The site on this bacterial PilT domain protein poses a mixed chemical problem. Its helices present small alanines, larger aliphatic side chains and tryptophan among acidic and basic groups, so a binder must cover nonpolar surface while accommodating charges that prefer water.

Target sequence: MSVSPEFVDTNILLYAVDHSEPEKQARAAALLSRLWEARSGCLSVQVLQEFYVNATRKLSKPLDVPTARQAVEDYSLWVVHAPTSASVLAAIDLQAAHQLSFWDAMVLNSALELGASTLWSEDLNAGQYYGDTVVRSPFV

Starting design, a 75-residue minibinder: DEIRYLIARARFLELILRSAEEYREEAEDDDDADHHDDDDDGVAAEFFAALQEEAKRLLPKLQEFLQRRRRGEAQ

The two are predicted to dock like this:
Amino acid sequence: MSVSPEFVDTNILLYAVDHSEPEKQARAAALLSRLWEARSGCLSVQVLQEFYVNATRKLSKPLDVPTARQAVEDYSLWVVHAPTSASVLAAIDLQAAHQLSFWDAMVLNSALELGASTLWSEDLNAGQYYGDTVVRSPFV
Amino acid sequence: DEIRYLIARARFLELILRSAEEYREEAEDDDDADHHDDDDDGVAAEFFAALQEEAKRLLPKLQEFLQRRRRGEAQ
């Protein structure tokens, strides 16, 4: 069997480049470095979209556009989930079943569709299983 | 391909290291802090030092690969 995929939510990408939170930056960067080395990281078009917008607008020292674009291009070498209309329907069902926000359900569905063993997120409940996927936070 | 992945990984490391350098400069400007949080600063500093060493090991491979491409394209 090949390497088991580990899905990364948007805030982890943002903390890795956010010097105003040095402990979280170090933990996020350590996780991402391991995933780059192991070639086990995955994410979705939604994560890339949110990363670009937030990295260029909301960081204490925003990335300039060429730098953020390059990071998106580099992360596109990971496995990238592209949601379909069926993905939206699945997320609606997940939202109802687990009392998640819609956008959290979209992230979770992307991780499930990719068969990720782990969903790395700050916002979802750490330790919670959804199917065979466990939610974990690198910050606890 | 493998080289594109290594270049992307090296760019990731460089981006993180640049962010950490900016943090260190801002921390030095905060002189009225009695102490750095030694355990937190030490762990983060060790981690970024290890990343810096990894980036230094990757950089020669990148430079050698770019030189081969330039020679190959010039032919």

All structures and binding outcomes here come from computation, and none has been measured. The binder meets the target through two helices. Each mutant is made from the working design, the best so far, and its mutations are carried forward only if predicted binding improves.

## Mutant 1: A55L

Binder Ala55, in helix 2, has no steady contact with the target. With leucine, predicted affinity increases, and A55L enters the working design. Leu55 makes no lasting contact either, but binder Glu54 gains a hydrogen bond to target Ser33, and binder Asp40 no longer sits close to the like-charged target Glu23. The benefit may be indirect, through a shift in how helix 2 sits.

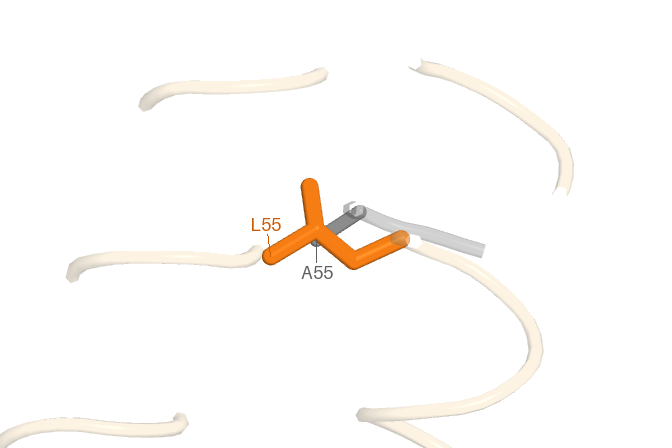
A55L, with the old side chain gray and the new one orange; target residues, blue in other close-ups, are too distant to be drawn. Dashes in these pictures mark polar contacts in a single prediction; a bond that most other predictions lack is treated as absent in the text.

## Mutant 2: Y23F

Binder Tyr23, in helix 1, rests against His19 in a target loop. Removing its hydroxyl leaves predicted binding about the same. Phe23 keeps the contact, suggesting that the hydroxyl adds little.

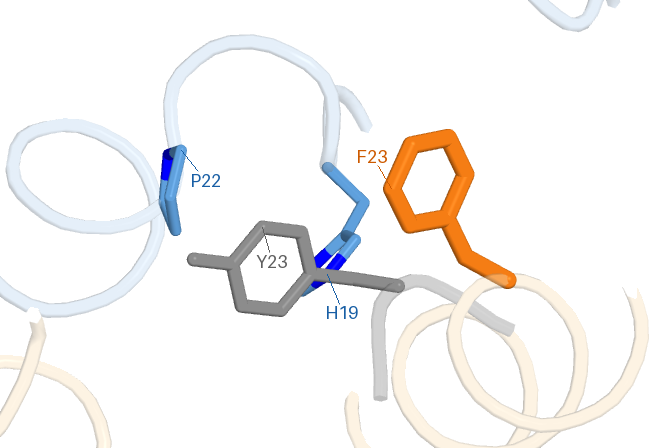
Y23F beside target His19 and Pro22.

## Mutant 3: Y23S

Serine removes the whole ring that Tyr23 lays against target His19. Predicted affinity holds steady. Ser23 still touches the histidine, while binder Phe47 trades target Ala29 for Arg27. The ring appears dispensable.

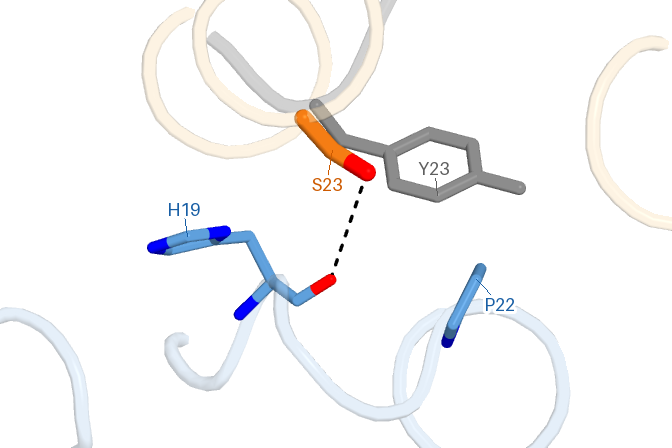
Y23S with target His19 and Pro22.

## Mutant 4: E2W

Binder Glu2, at the start of helix 1, forms a salt bridge with target Arg39. Predicted binding is weaker with tryptophan. Trp2 only grazes the arginine, and binder Tyr5 loses its hydrogen bond to the target Trp36 backbone, though it gains target Leu77 and Trp78. Binder Asp40 also returns near target Glu23. The lost polar interactions probably outweigh the added packing.

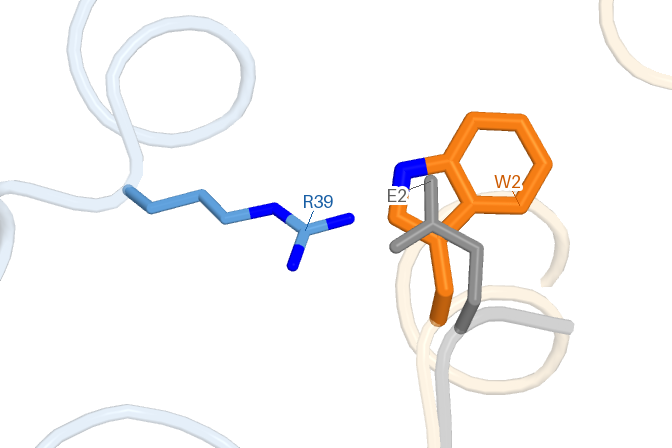
E2W and target Arg39.

## Mutant 5: A8G

Binder Ala8, in helix 1, tucks against target Trp36 and Asp74. Glycine brings no clear change in predicted affinity. Gly8 hardly reaches either, but binder Arg4 now packs against target Leu77, and binder Arg11 against Asp74, perhaps making up for the missing methyl group.

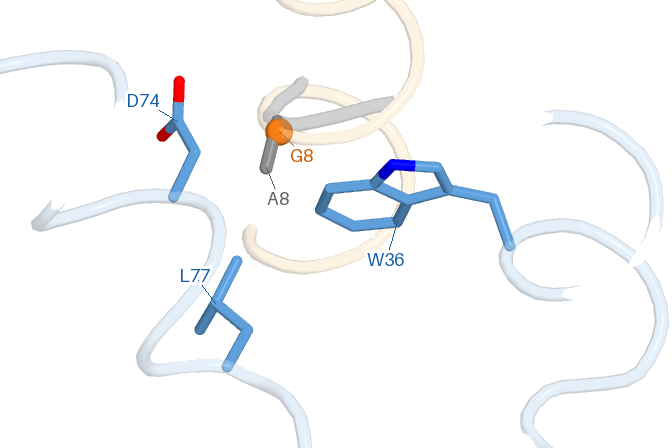
A8G among target Trp36, Asp74 and Leu77.

## Mutant 6: R4K, R11Y, F12S, L15F

All four positions lie in binder helix 1. Arg4 brushes target Leu77, Arg11 meets target Gln70 and pairs with Asp74, Phe12 lies against target Leu32, Ser33 and Trp36, and Leu15 touches target Val17. Predicted affinity decreases sharply. The binder can no longer be placed reliably, so its new contacts are unknown. Removing a charge and a large nonpolar ring together could be responsible, but no single mutation can be blamed.

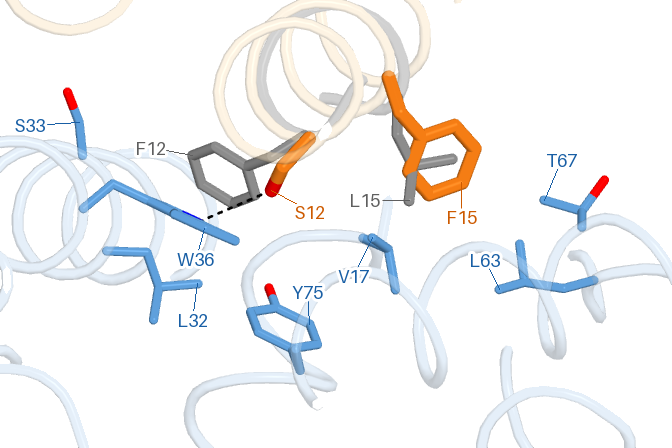
F12S and L15F with target Val17, Leu32, Ser33, Trp36, Leu63, Thr67 and Tyr75.

## Mutant 7: R11S

Binder Arg11 lies along target Gln70 and makes a salt bridge with Asp74. Serine gives weaker predicted binding. Ser11 hydrogen-bonds to Asp74, and binder Arg4 settles against target Leu77, but a short, neutral side chain apparently cannot replace both the charge pair and the Gln70 contact.

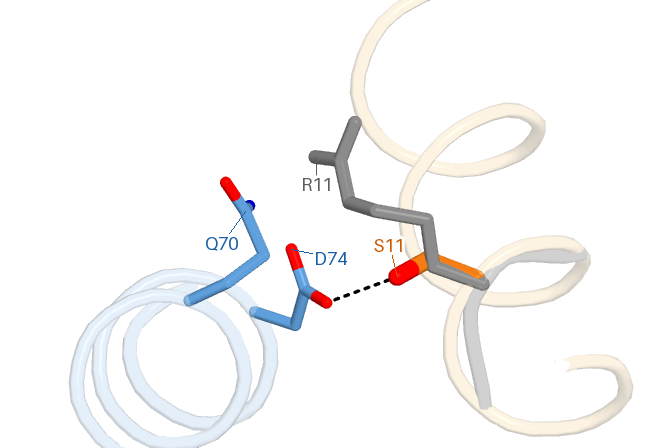
R11S with target Gln70 and Asp74.

## Mutant 8: F12L

Leucine replaces binder Phe12, whose ring covers target Leu32, Ser33 and Trp36. Predicted affinity is essentially unchanged. Leu12 keeps Trp36 and turns toward target Ala71, Asp74 and Tyr75, while binder Leu15 gains target Leu63 and Thr67. One nonpolar arrangement seems to substitute for another.

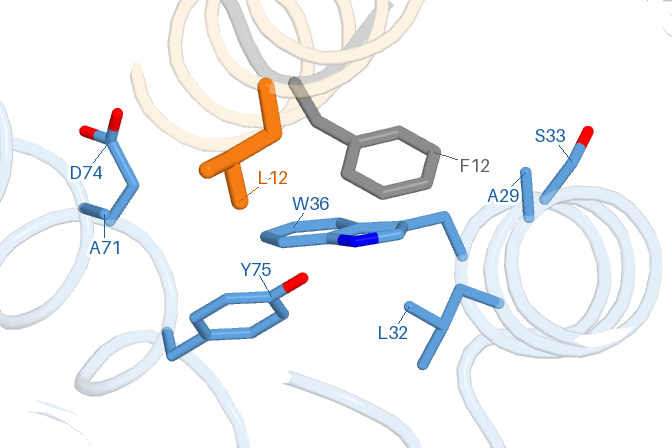
F12L amid target Leu32, Ser33, Trp36, Ala71, Asp74 and Tyr75.

## Mutant 9: E26Q

Binder Glu26, late in helix 1, pairs with Lys61 in a target loop. With neutral glutamine, predicted binding stays level. Gln26 has no persistent target contact, so this salt bridge is probably worth little, as is common where water competes for the charges.

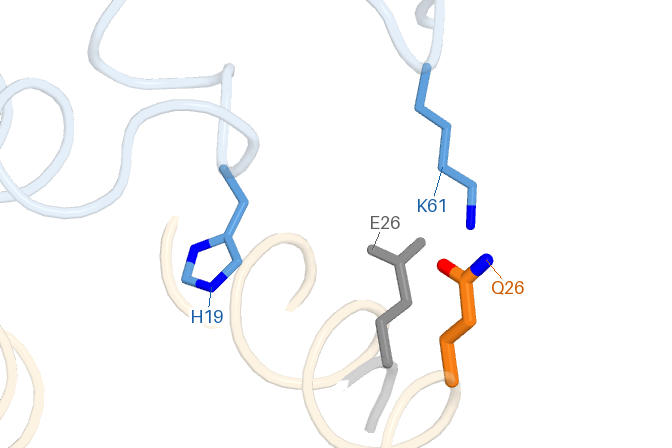
E26Q near target His19 and Lys61.

## Mutant 10: E54W

Binder Glu54, in helix 2, hydrogen-bonds to target Ser33 but sits near the like charge of target Glu37. Predicted affinity decreases with tryptophan. Trp54 packs against both residues and hydrogen-bonds to Glu37, so the contacts offer no clear explanation. Losing the Ser33 bond or fitting in a bulky ring may carry a cost.

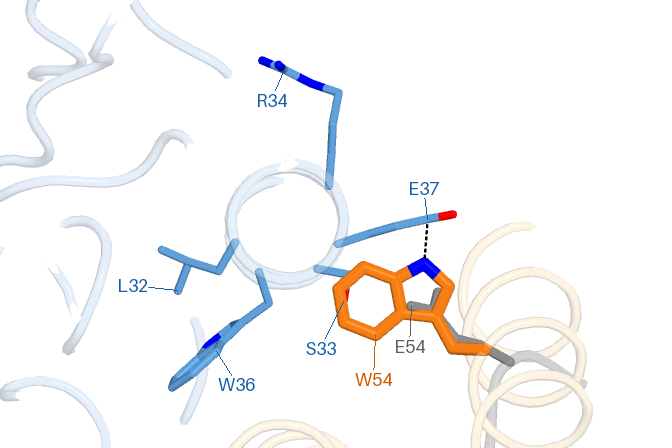
E54W with target Leu32, Ser33, Arg34, Trp36 and Glu37.

## Mutant 11: I16N

Binder Ile16, midway along helix 1, sits on target Ala16 and Ala29. The asparagine mutant has weaker predicted binding. Asn16 only skims these alanines and target Val17 and Gln25. A polar amide is likely a poor partner for their methyl groups.

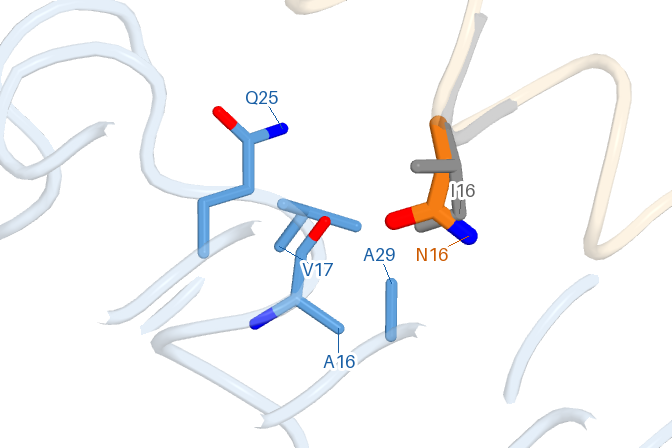
I16N among target Ala16, Val17, Gln25 and Ala29.

## Mutant 12: E22Y

Binder Glu22, in helix 1, also forms a salt bridge with target Lys61. Tyrosine makes little difference to predicted affinity. Tyr22 finds no stable partner, and binder Glu26 loses its bridge too, further suggesting that pairing with Lys61 is optional.

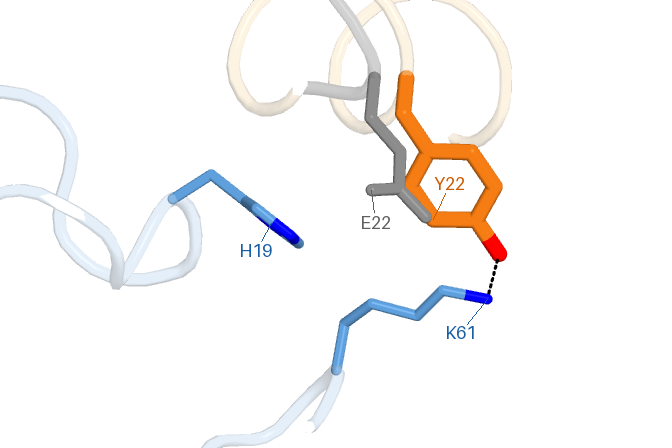
E22Y near target His19 and Lys61.

## Mutant 13: Y23W

Tryptophan puts a larger ring where binder Tyr23 touches target His19. Predicted binding is comparable. Trp23 makes only glancing contact with the histidine. Taken with phenylalanine and serine, this suggests a position largely indifferent to side-chain size.

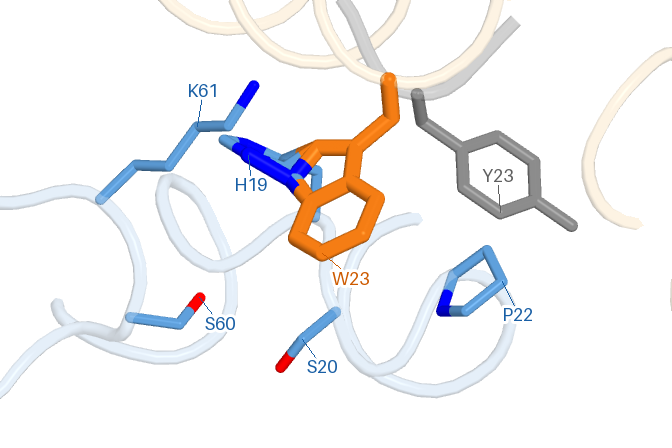
Y23W with target His19, Ser20, Pro22, Ser60 and Lys61.

## Mutant 14: A8V

Valine adds branching where binder Ala8 meets target Trp36 and Asp74. Predicted affinity decreases. Val8 keeps both contacts and adds target Leu77, and binder Phe12 reaches target Ala16. However, binder Glu2, Tyr5 and Ser19 lose their polar links to target Arg39, Trp36 and Gln25, respectively. Since glycine is tolerated, the likely problem is bulk that nudges helix 1 out of place.

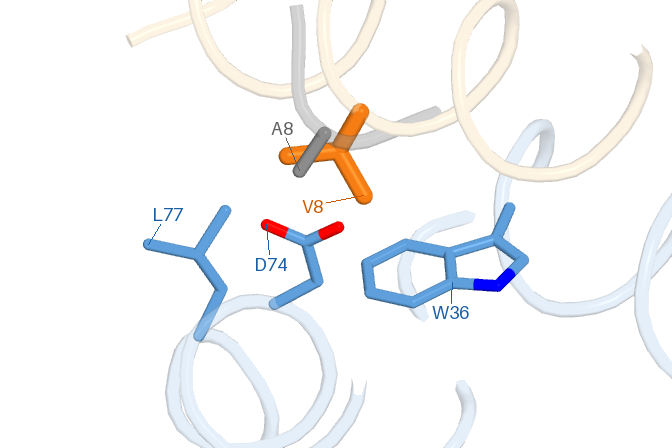
A8V among target Trp36, Asp74 and Leu77.

## Mutant 15: R11H

Histidine replaces binder Arg11, the partner of target Gln70 and Asp74. There is no appreciable change in predicted binding. His11 packs against both and hydrogen-bonds to Asp74, while binder Tyr5 gains target Leu77. Compared with serine, this suggests that reach and hydrogen bonding together can stand in for the salt bridge.

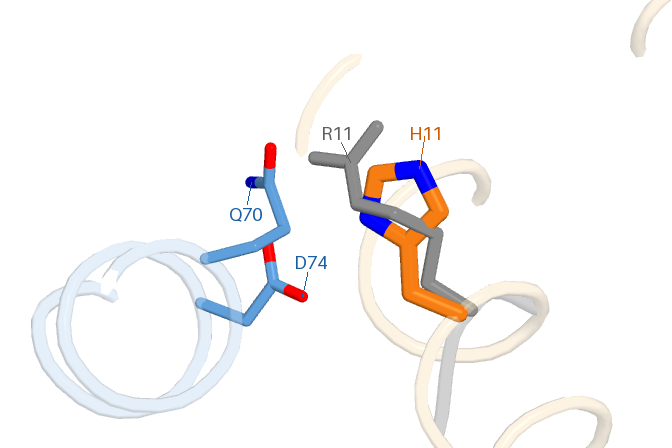
R11H with target Gln70 and Asp74.

## Mutant 16: L51F

Binder Leu51, in helix 2, makes no consistent target contact. Predicted binding is stronger with phenylalanine, and L51F joins A55L in the working design. Phe51 covers target Ala29 and Ala30, taking over Ala29 from binder Phe47. These small side chains probably leave a shallow nonpolar surface that the ring can reach and leucine cannot.

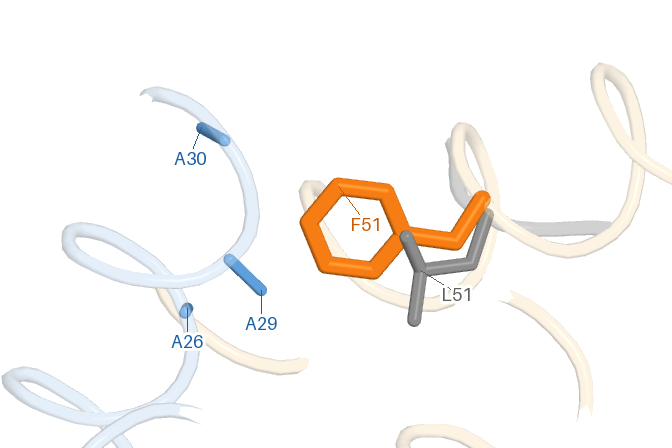
L51F with target Ala26, Ala29 and Ala30.

## Mutant 17: F12Y

Tyrosine adds a hydroxyl to binder Phe12, which now contacts target Ala29, Leu32, Ser33 and Trp36. Predicted binding is far weaker. Tyr12 keeps most of that packing and hydrogen-bonds to the Ala29 backbone. Contacts also shift elsewhere: binder Arg9 pairs with target Glu37, binder Glu22 replaces Glu26 at target Lys61, and binder Ala20 leaves target His19. These changes do not explain so large a drop. Given that leucine is tolerated, burying a hydroxyl may cost more than its bond repays.

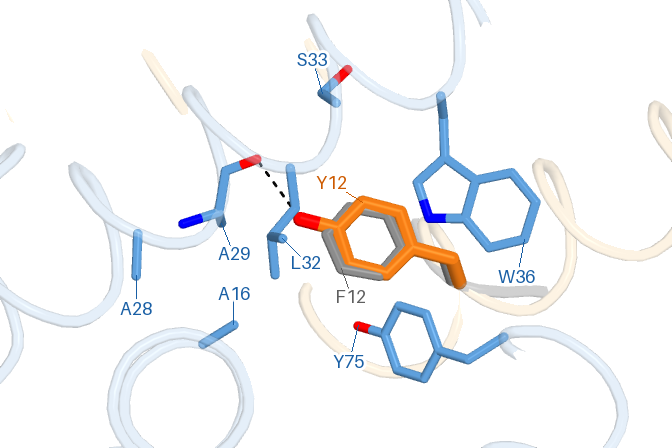
F12Y amid target Ala16, Ala28, Ala29, Leu32, Ser33, Trp36 and Tyr75.

## Mutant 18: Y5W, I16V, S19T, A74N

In binder helix 1, Tyr5 lies against target Trp36 and Arg39 and hydrogen-bonds to the Trp36 backbone. Ile16 touches target Ala16 and Ala29, and Ser19 hydrogen-bonds to target Gln25 and the Val17 backbone. Binder Ala74, in a loop, has no regular target contact. Predicted affinity increases, and all four mutations enter the working design.

Trp5 gives up the backbone bond but spans target Trp36, Arg39, Leu77 and Trp78. Val16 keeps Ala29 and bonds to Gln25 through its own backbone. Thr19 keeps the Gln25 bond and packs against Val17, while Asn74 remains unengaged. Binder Arg4, Arg9 and Phe12 gain interactions with target Leu77, Glu37 and Ala16, respectively. Broader packing plausibly helps, though the individual contributions cannot be separated.

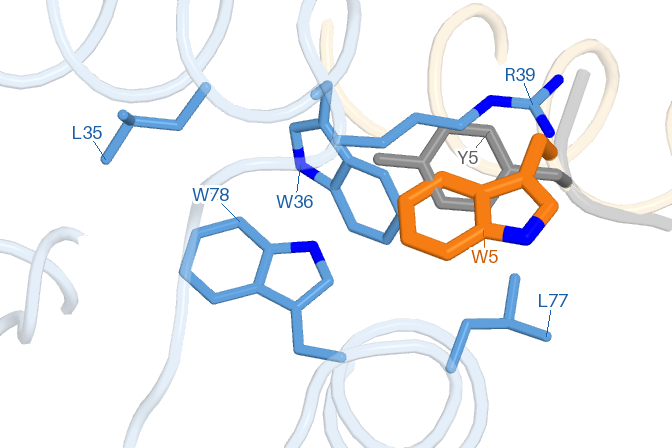
Y5W with target Leu35, Trp36, Arg39, Leu77 and Trp78.

## Mutant 19: V43M

Binder Val43, in helix 2, lightly brushes target Glu23 and Arg27. Methionine leaves predicted affinity about where it is. Met43 only grazes Glu23, and this charged edge probably offers little to a longer nonpolar chain.

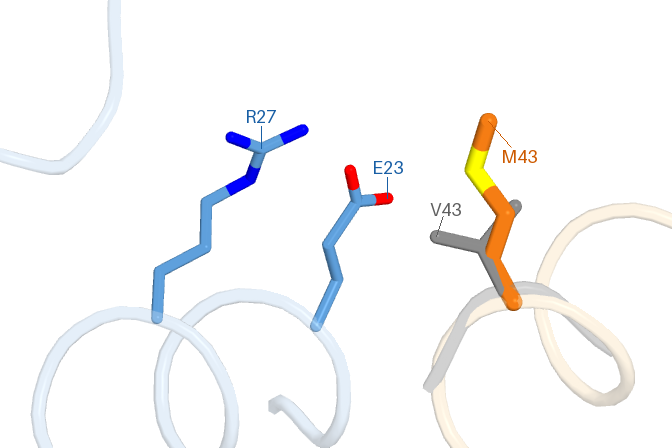
V43M near target Glu23 and Arg27.

## The final design and what the target favors

Mutant 18 is the best design overall. It carries Y5W, I16V, S19T, L51F, A55L and A74N, its interface is modelled with confidence, and its predicted binding is far stronger than that of the starting design.

Final sequence: DEIRWLIARARFLELVLRTAEEYREEAEDDDDADHHDDDDDGVAAEFFAAFQEELKRLLPKLQEFLQRRRRGENQ

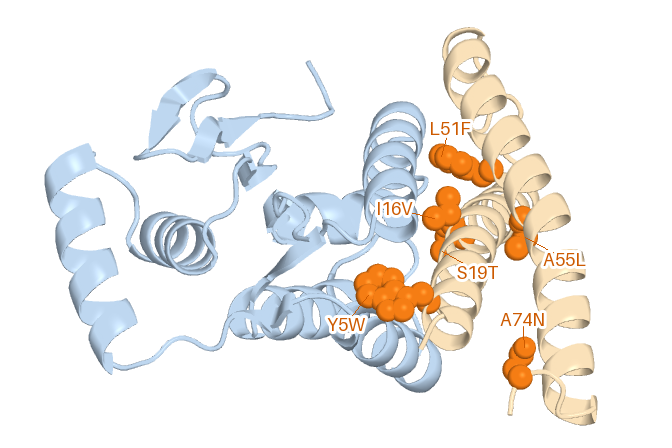
The final complex, with the target pale blue, the binder pale orange and the side chains that differ from the start as orange spheres.

The predictions favor a closely fitted nonpolar center on binder helix 1: phenylalanine or leucine at position 12, an aliphatic side chain at 16, and alanine or glycine at 8. Binder Trp5 and Thr19 fit the best design, although their support comes only from a combined mutant. On helix 2, the predictions favor Phe51 alongside Phe47 and Phe48 over the target's alanine patch, with Leu55 apparently helping indirectly.

Around this center, they favor keeping binder Glu2 opposite target Arg39, arginine or histidine at 11 opposite target Asp74, and binder Glu54 beside target Ser33. Binder positions 22, 23, 26 and 43 tolerate the substitutions tried. The changes to avoid, by these predictions, are polar groups at 12 or 16, extra bulk at 8, a short side chain at 11, and tryptophan at 2 or 54.